Edits to an antibody Fv against photoactive yellow protein

The target was photoactive yellow protein, a blue-light sensor, from Alphaproteobacteria. The binder was an antibody Fv, made of a heavy and a light variable domain.

Target sequence: MIVIDACELPDFDAPRLAMAIEALPSEAVDTLPFGAIRLGDDGKVEYYSAAERHLSGSGDHDRIGLDFFSQIAPCMDNADFRGRVERARASGKLDLEFSHVGDFEDRDRELTVRIQSASTGGYWIFMRRD

Starting design: VH: QVQLQESGPGLVKPSETLSLTCTVSGFSVSEKDLHWVRQAPGKGLEWLGVIWSGGLLDYNTPFTSRLTISVDTSKNQFSLKLSSVTAADTAVYYCARSISGALAHWGQGTLVTVSS VL: EIVLTQSPDFQSVTPKEKVTITCRASQSVSYLLHWYQQKPDQSPKLLIKHASNLESGIPSRFSGSGSGTDFTLTINSLEAEDAATYYCQQNKFAPLTFGQGTKLEIK

This is the structural model for those sequences.
Amino acid sequence: MIVIDACELPDFDAPRLAMAIEALPSEAVDTLPFGAIRLGDDGKVEYYSAAERHLSGSGDHDRIGLDFFSQIAPCMDNADFRGRVERARASGKLDLEFSHVGDFEDRDRELTVRIQSASTGGYWIFMRRD
Amino acid sequence: QVQLQESGPGLVKPSETLSLTCTVSGFSVSEKDLHWVRQAPGKGLEWLGVIWSGGLLDYNTPFTSRLTISVDTSKNQFSLKLSSVTAADTAVYYCARSISGALAHWGQGTLVTVSS
Amino acid sequence: EIVLTQSPDFQSVTPKEKVTITCRASQSVSYLLHWYQQKPDQSPKLLIKHASNLESGIPSRFSGSGSGTDFTLTINSLEAEDAATYYCQQNKFAPLTFGQGTKLEIK
């Protein structure tokens, strides 16, 4: 279990980013300079950070309980994003990092994506806009 | 500058293993999605498979029993091995890098002829 | 497996004409369809990504449209250098697949 000083936020490159994020209160997660989303085993949103809502331009709309790939990010519902996640989950623990081009309204924007298993059984998606 | 370059023997005997290497520069081979695509003379493009960043693989269905894609991080290379080749495997072989499913960067291609 | 069917297979065209090439997917691929140009003895070159996004460095006479199952590549005011074979490709589902190609020749 990682114990994080309340005044110290993990950076995007932290090796166990999901674990570090899970140790934070939600208001601290909402202040990160990158987006954080947690999905359940069923692909439905369990947490959607205010940072991600702001960075994506989606506002304050409630995302909890929506199917992430079909209802929020159809641009990621493909072989190279969703397919990669699903195959990695089938083979064990998730710890992925890759580039993705397309940020909702800005189809040319490059993102760095990290995906790591959540302690609760689903997984986290972290997105840094480059 | 992103570059990919195929290398390997231009001639392979039937029933042997075709072995090609793609040397990449401008990025780490472990960080990107890397594909093999081939084109038989006078024919269209045929996707062979991909190694996704993180090491997971997808192969096109006809090749699942014969194709191996692997990476060598220390040399910044990824490789293709296709076993039990026949004349039908004669083609130009390309390595390519995708960004969000679009194959944005291609190697020059290398012709491999399968002949006795 | 997603089959991409292009039309026409071949077209002989005159410079300055508007040329339209279609790609039909056997089931919806959303906007996850890309277009490539391949000149003789060259590697394919990405023209259009995600149905309509023109790749950097590609002339503005090229455009793409469509979503779901029906996609179009358009060349406005064809130039002689556009003689090539054009392919569509989808990444909605693995295995990734290409269309059979459309060859354009200059009259």

The site combined helical residues (Pro74, Cys75, Ala79, Asp80, Arg84, Arg87, Ala88), strand residues (Leu96, Glu97, Phe98, Val101) and loop residues (Asp77, Asn78, Arg107, Asp108). Below, binder residues are marked heavy or light, and unmarked numbered residues belong to the target. Numbering runs sequentially along each chain and follows no antibody scheme. All structures, and every judgment of whether an edit raised, lowered or preserved binding, were computed rather than measured.

The first mutant was light Y31K, and the predicted call was worse binding than the start. Light Tyr31, in CDR-L1, had hydrogen-bonded to the backbone of Cys75, whereas the lysine could not be placed reliably. Its positive charge may have been unwelcome near Arg107. The start remained the running best.

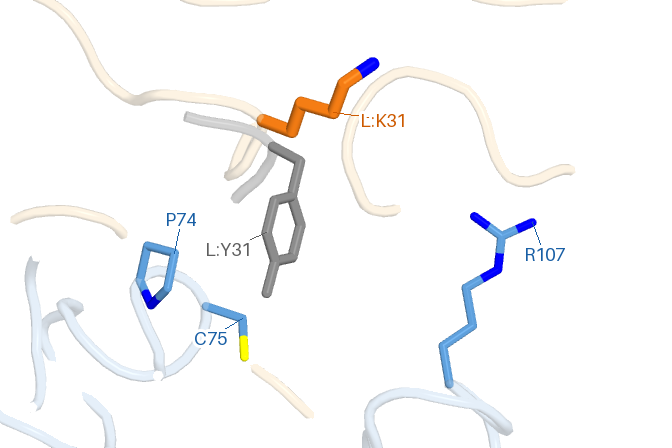
Light Y31K is shown with the old side chain in gray, the new one in orange, and target Pro74, Cys75 and Arg107 in blue. Only one of the repeated predictions is pictured each time, with dashes for its possible hydrogen bonds; the text counts only contacts that most of the models share.

The verdict on light L32F was greatly improved predicted binding. Light Leu32, the next residue in CDR-L1, had rested against Asn78 alone, while phenylalanine reached Cys75, Asp77 and Asn78. A broad, flat ring probably covered this stretch better than a smaller branched side chain. This mutant became the running best.

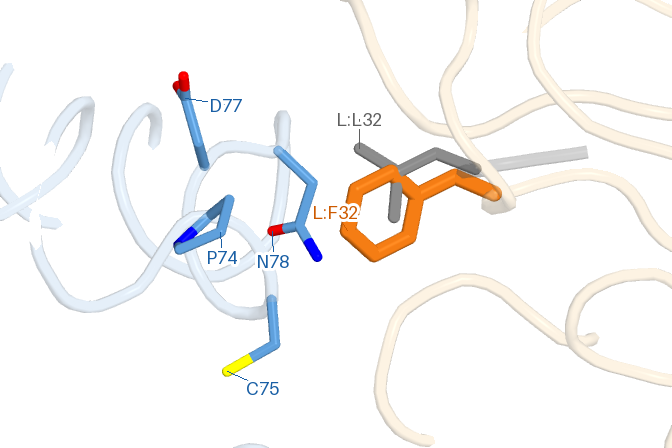
Light L32F is shown with target Pro74, Cys75, Asp77 and Asn78.

Heavy K32N was made next, and the computed outcome was essentially no change. Heavy Lys32, in CDR-H1, had formed a salt bridge with Glu110. Asparagine made no lasting contact, and a hydrogen bond from heavy Ser53 to Arg84 also disappeared. The bridge seemed to be worth little, as is common where water competes for both charges. The edit was not kept.

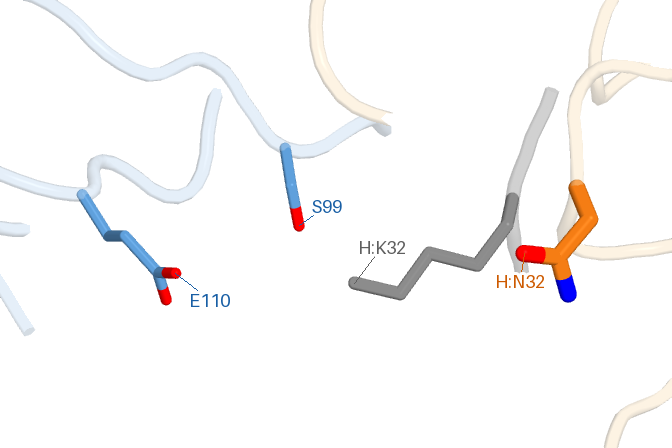
Heavy K32N is shown with target Ser99 and Glu110.

Scoring light Y31F suggested roughly unchanged binding. In the running best, light Tyr31 lay against Cys75 and Arg107, and phenylalanine did the same. The hydroxyl appeared dispensable in this background, but removing it brought no gain, so tyrosine stayed.

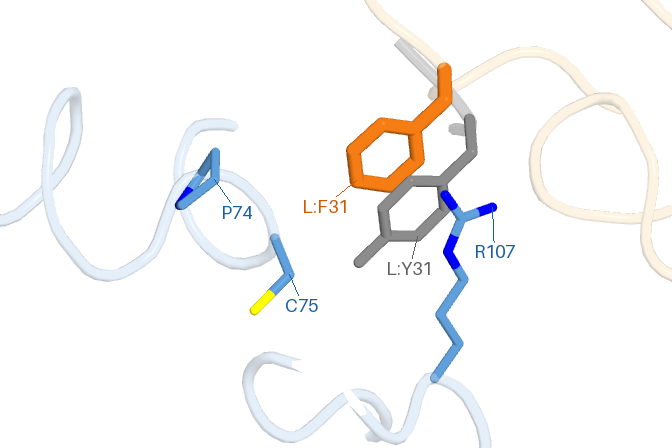
Light Y31F is shown with target Pro74, Cys75 and Arg107.

For the light K92S mutant, binding was expected to be on par with the running best's. Light Lys92, in CDR-L3, had made a salt bridge with Asp77 and a hydrogen bond to its backbone. Serine lost both, and the bridge from heavy Lys32 to Glu110 went too. The main-chain hydrogen bond with Ala79 survived, as it needed no particular side chain, which may explain the tolerance. Lysine was retained.

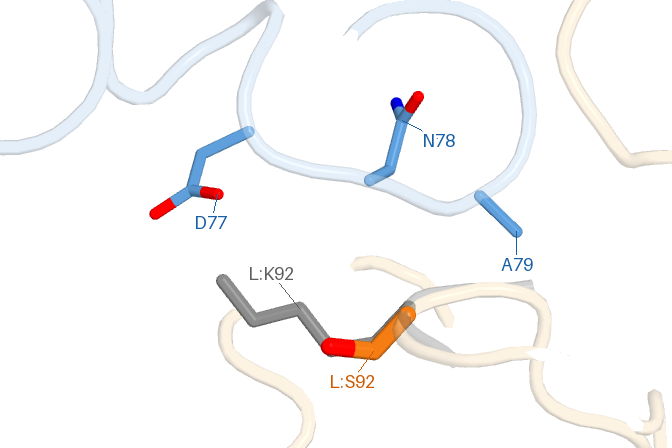
Light K92S is shown with target Asp77, Asn78 and Ala79.

After heavy S100G and light F93R together, the binder was predicted to bind tighter. Heavy Ser100, in CDR-H3, had hydrogen-bonded to the backbone of Val101, while glycine only grazed Asp80 and Val101. Light Phe93, in CDR-L3, had scarcely reached Ala79, and arginine sat near the similarly charged Arg82. The bridge from heavy Lys32 to Glu110 was also lost. These contacts did not explain the gain, and neither edit could be credited alone. Both passed into the running best.

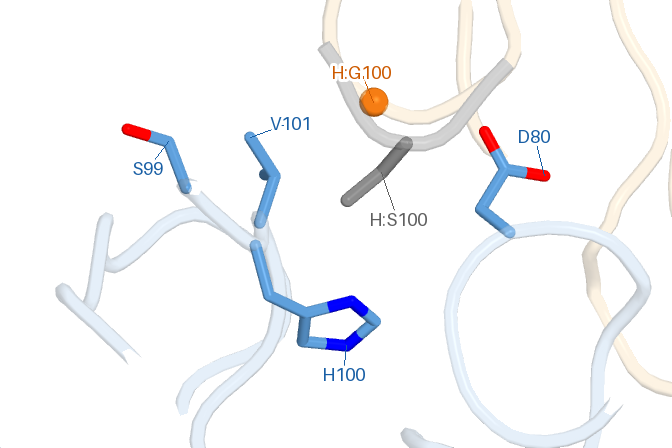
Heavy S100G is shown with target Asp80, Ser99, His100 and Val101.

For light F32N, the predicted call was worse binding. The ring of light Phe32 had covered Cys75 and Asn78, and asparagine offered a hydrogen bond to Asn78 instead. That bond apparently could not repay the lost packing, so phenylalanine stayed.

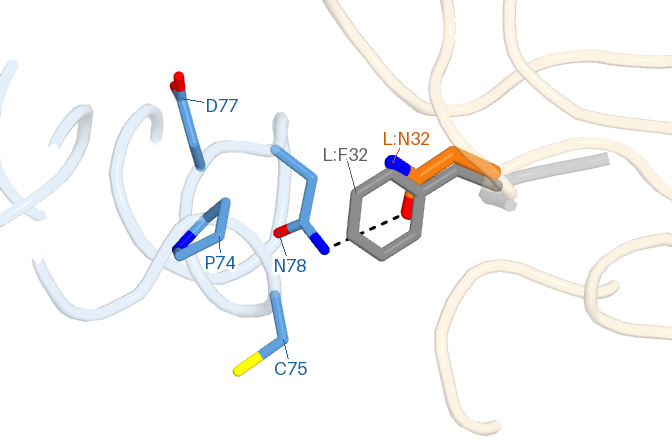
Light F32N is shown with target Pro74, Cys75, Asp77 and Asn78.

The verdict on heavy D33Q was reduced predicted binding. Heavy Asp33, in CDR-H1, had formed a salt bridge with Arg84 while lying near the negative Asp80. Glutamine only brushed Arg84 and Ser99. Heavy Ser53 also lost its hydrogen bonds to Arg84, and heavy Trp52 its packing with Ala79. Any relief from repulsion seemed outweighed by the damage around Arg84, and the edit was dropped.

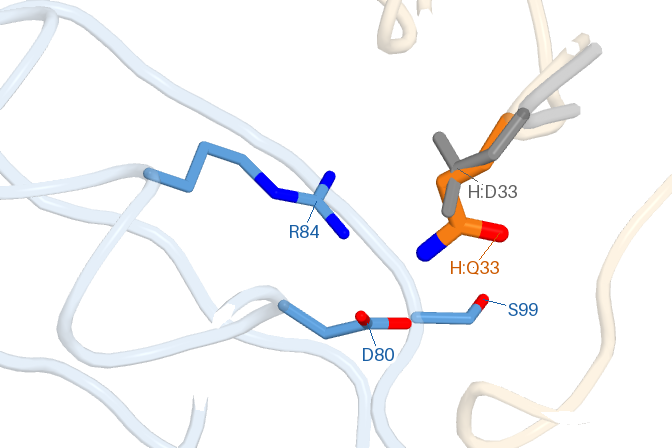
Heavy D33Q is shown with target Asp80, Arg84 and Ser99.

Heavy W52Q and light F32Y were made together, and the computed outcome for binding was a decline. Heavy Trp52, in CDR-H2, had spanned Ala79, Asp80 and Arg84. Glutamine packed only against Arg84, though it hydrogen-bonded to Arg87, and heavy Ser53 lost its backbone bond to Arg84. Light Tyr32 still lay against Asn78 and made hydrogen bonds to it and to the Cys75 backbone. Losing the large tryptophan ring was a plausible cause, but the tyrosine's share could not be separated. Neither edit was kept.

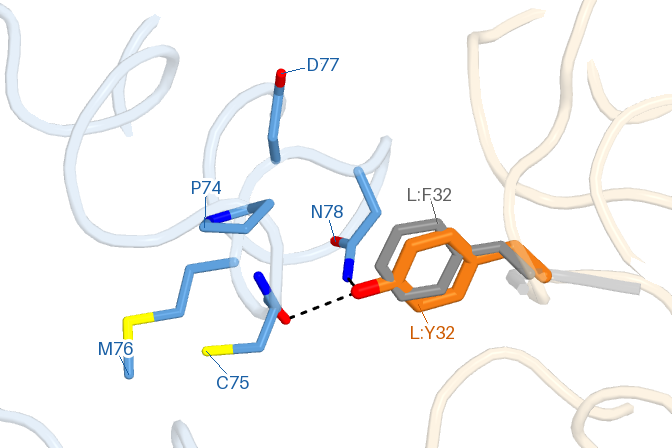
Light F32Y is shown with target Pro74, Cys75, Met76, Asp77 and Asn78.

Scoring heavy G100Y suggested poorer predicted binding. Where heavy Gly100 had hardly met the target, tyrosine pressed against Cys75 and His100 and hydrogen-bonded to the Cys75 backbone. The added contacts did not account for the decline, although the bulky ring may have strained CDR-H3. Glycine stayed.

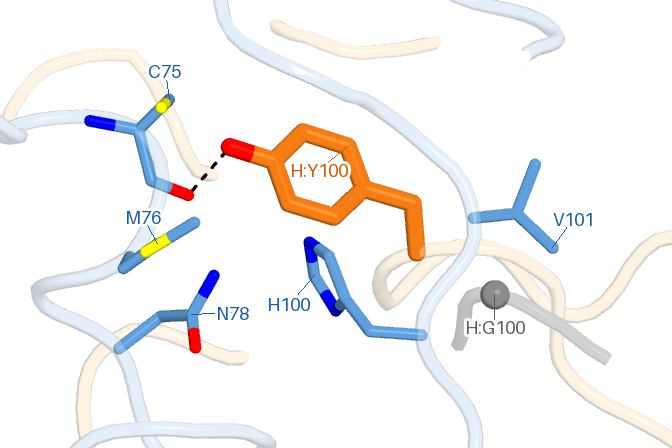
Heavy G100Y is shown with target Cys75, Met76, Asn78, His100 and Val101.

When light Y31F was tried on the newer background, binding was expected to be weaker than the running best's. Light Tyr31 had leaned on Arg107, and phenylalanine reached both Arg107 and Cys75. Heavy Lys32 regained its bridge to Glu110, and the backbone of light His50 hydrogen-bonded to Arg107. None of this explained the loss, but it showed that an edit once neutral could fare differently in another background. It was dropped.

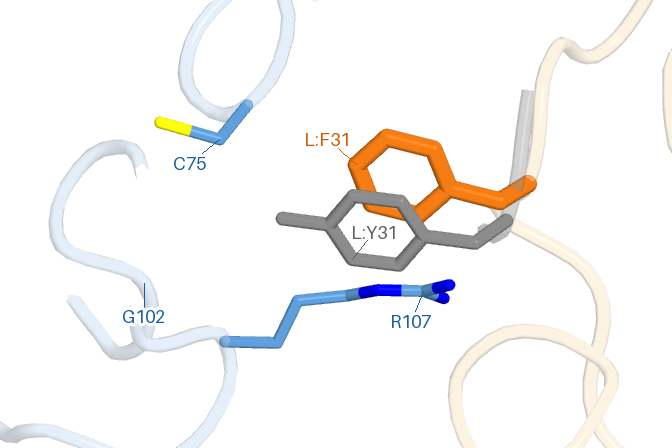
Light Y31F is shown with target Cys75, Gly102 and Arg107.

After light Y31D, the binder was predicted to bind much as before. Aspartate replaced the ring's packing against Arg107 with a salt bridge. Elsewhere, heavy Lys32 paired with Glu110, heavy Ile99 met Val101 and light Phe32 met Asp77, while light Asn53 lost its hydrogen bond to Asp108. An opposite charge thus seemed a comparable way to engage Arg107. The running best kept tyrosine.

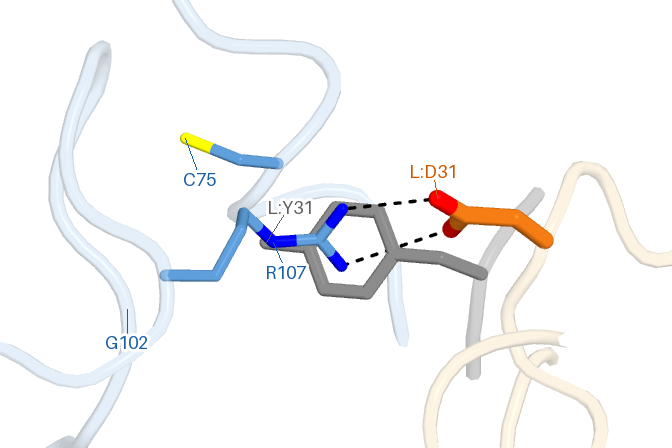
Light Y31D is shown with target Cys75, Gly102 and Arg107.

For heavy D33L with heavy W52Y, the predicted call was far worse binding. Leucine gave up the salt bridge to Arg84 and only skimmed it and Asp80. Tyrosine kept the packing against Arg84 but not against Ala79 or Asp80, and heavy Ser53 lost its hydrogen bonds to Arg84. The pair probably undid a cluster of mutually supporting contacts, though their separate costs were unknown. Both were discarded.

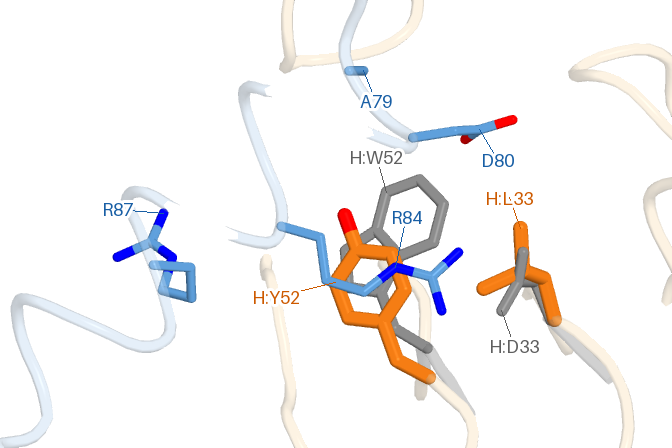
Heavy W52Y and heavy D33L are shown with target Ala79, Asp80, Arg84 and Arg87.

The verdict on heavy L56V was improved predicted binding. Heavy Leu56, in CDR-H2, had sat against Arg87 and Ala88, whereas valine sat against Arg84 and Arg87. Heavy Asp58 stopped packing against Arg87 but kept its salt bridge. Arginine has a nonpolar stem beneath its charged tip, and the shorter valine may have fitted those stems more snugly. This mutant became the running best.

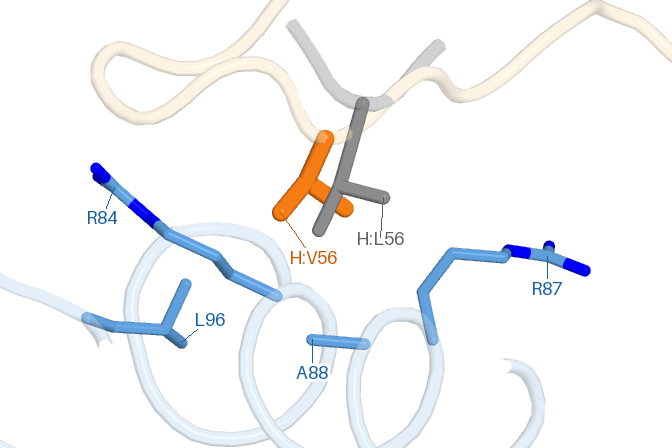
Heavy L56V is shown with target Arg84, Arg87, Ala88 and Leu96.

Light N91S was then made, and the computed outcome was no real change. Light Asn91, in CDR-L3, had hydrogen-bonded to Asp80 and, main chain to main chain, with Ala79. Serine kept only the latter. Asp80 also lost its bond from the backbone of heavy Gly101, but no longer lay close to heavy Asp33, so reduced repulsion may have offset the losses. Asparagine stayed.

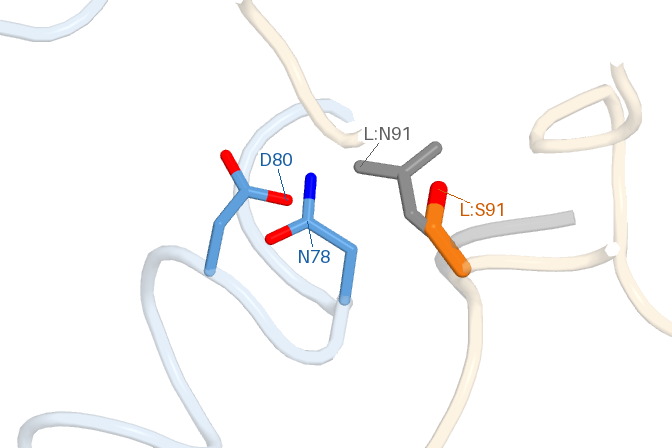
Light N91S is shown with target Asn78 and Asp80.

Scoring light N91R with light L96Y suggested much poorer predicted binding. Light Arg91 kept the main-chain bond with Ala79 and formed a salt bridge with Asp80. Light Tyr96, also in CDR-L3, pressed on Ala79, which leucine had only grazed. Heavy Trp52 gained a hydrogen bond to Asp80 but lost its packing with Ala79, and the backbone bonds from heavy Ser53 to Arg84 and heavy Gly101 to Asp80 vanished. Two larger side chains may together have crowded the heavy chain's contacts. Neither was kept.

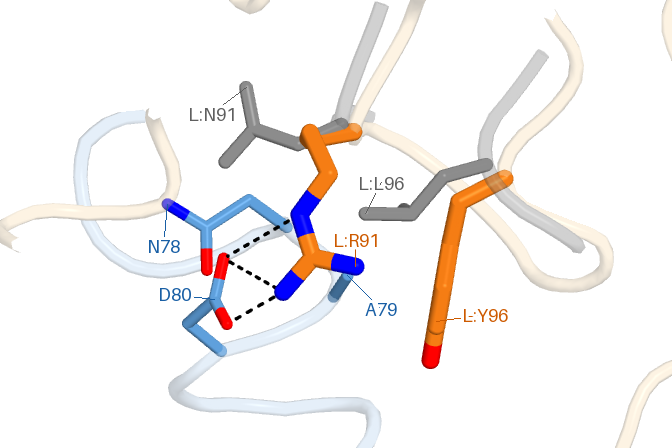
Light N91R and light L96Y are shown with target Asn78, Ala79 and Asp80.

For the light S52D mutant, binding was expected to match the running best's. Light Ser52, in CDR-L2, had made no consistent contact, and aspartate only just reached Arg107, probably too marginally for its charge to help. The edit was not kept.

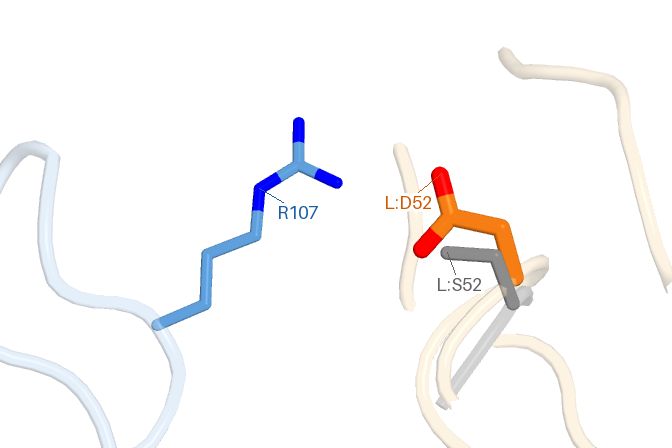
Light S52D is shown with target Arg107.

The best design overall carried light L32F, heavy S100G, light F93R and heavy L56V. It was predicted to bind far better than the start, and its interface was modelled with confidence.

Final design: VH: QVQLQESGPGLVKPSETLSLTCTVSGFSVSEKDLHWVRQAPGKGLEWLGVIWSGGVLDYNTPFTSRLTISVDTSKNQFSLKLSSVTAADTAVYYCARSIGGALAHWGQGTLVTVSS VL: EIVLTQSPDFQSVTPKEKVTITCRASQSVSYFLHWYQQKPDQSPKLLIKHASNLESGIPSRFSGSGSGTDFTLTINSLEAEDAATYYCQQNKRAPLTFGQGTKLEIK

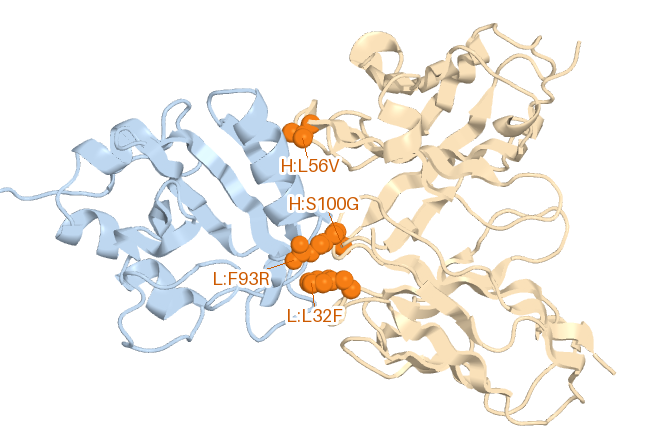
The whole final complex is shown with the target in pale blue, the binder in pale orange, and the side chains that differ from the start as orange spheres.

The predictions favored a binder centred on the helical surface from Ala79 to Arg87. Around Arg84, they favored an acid at heavy 33, tryptophan's broad ring at heavy 52 and a compact valine at heavy 56, accompanied by hydrogen bonds from heavy Ser53 and a salt bridge from heavy Asp58 to Arg87. At light 32, they preferred phenylalanine to leucine or asparagine for covering Cys75 and Asn78. Light 91 and light 92 held Ala79 through their main chains, and each tolerated serine. Tyrosine or aspartate suited light 31, and glycine at heavy 100 did well alongside arginine at light 93.

The predictions disfavored lysine at light 31, tyrosine at heavy 100, enlarging light 91 and light 96 together, and edits that removed heavy Asp33 or heavy Trp52. New hydrogen bonds or salt bridges brought no predicted gain when existing aromatic packing was given up for them.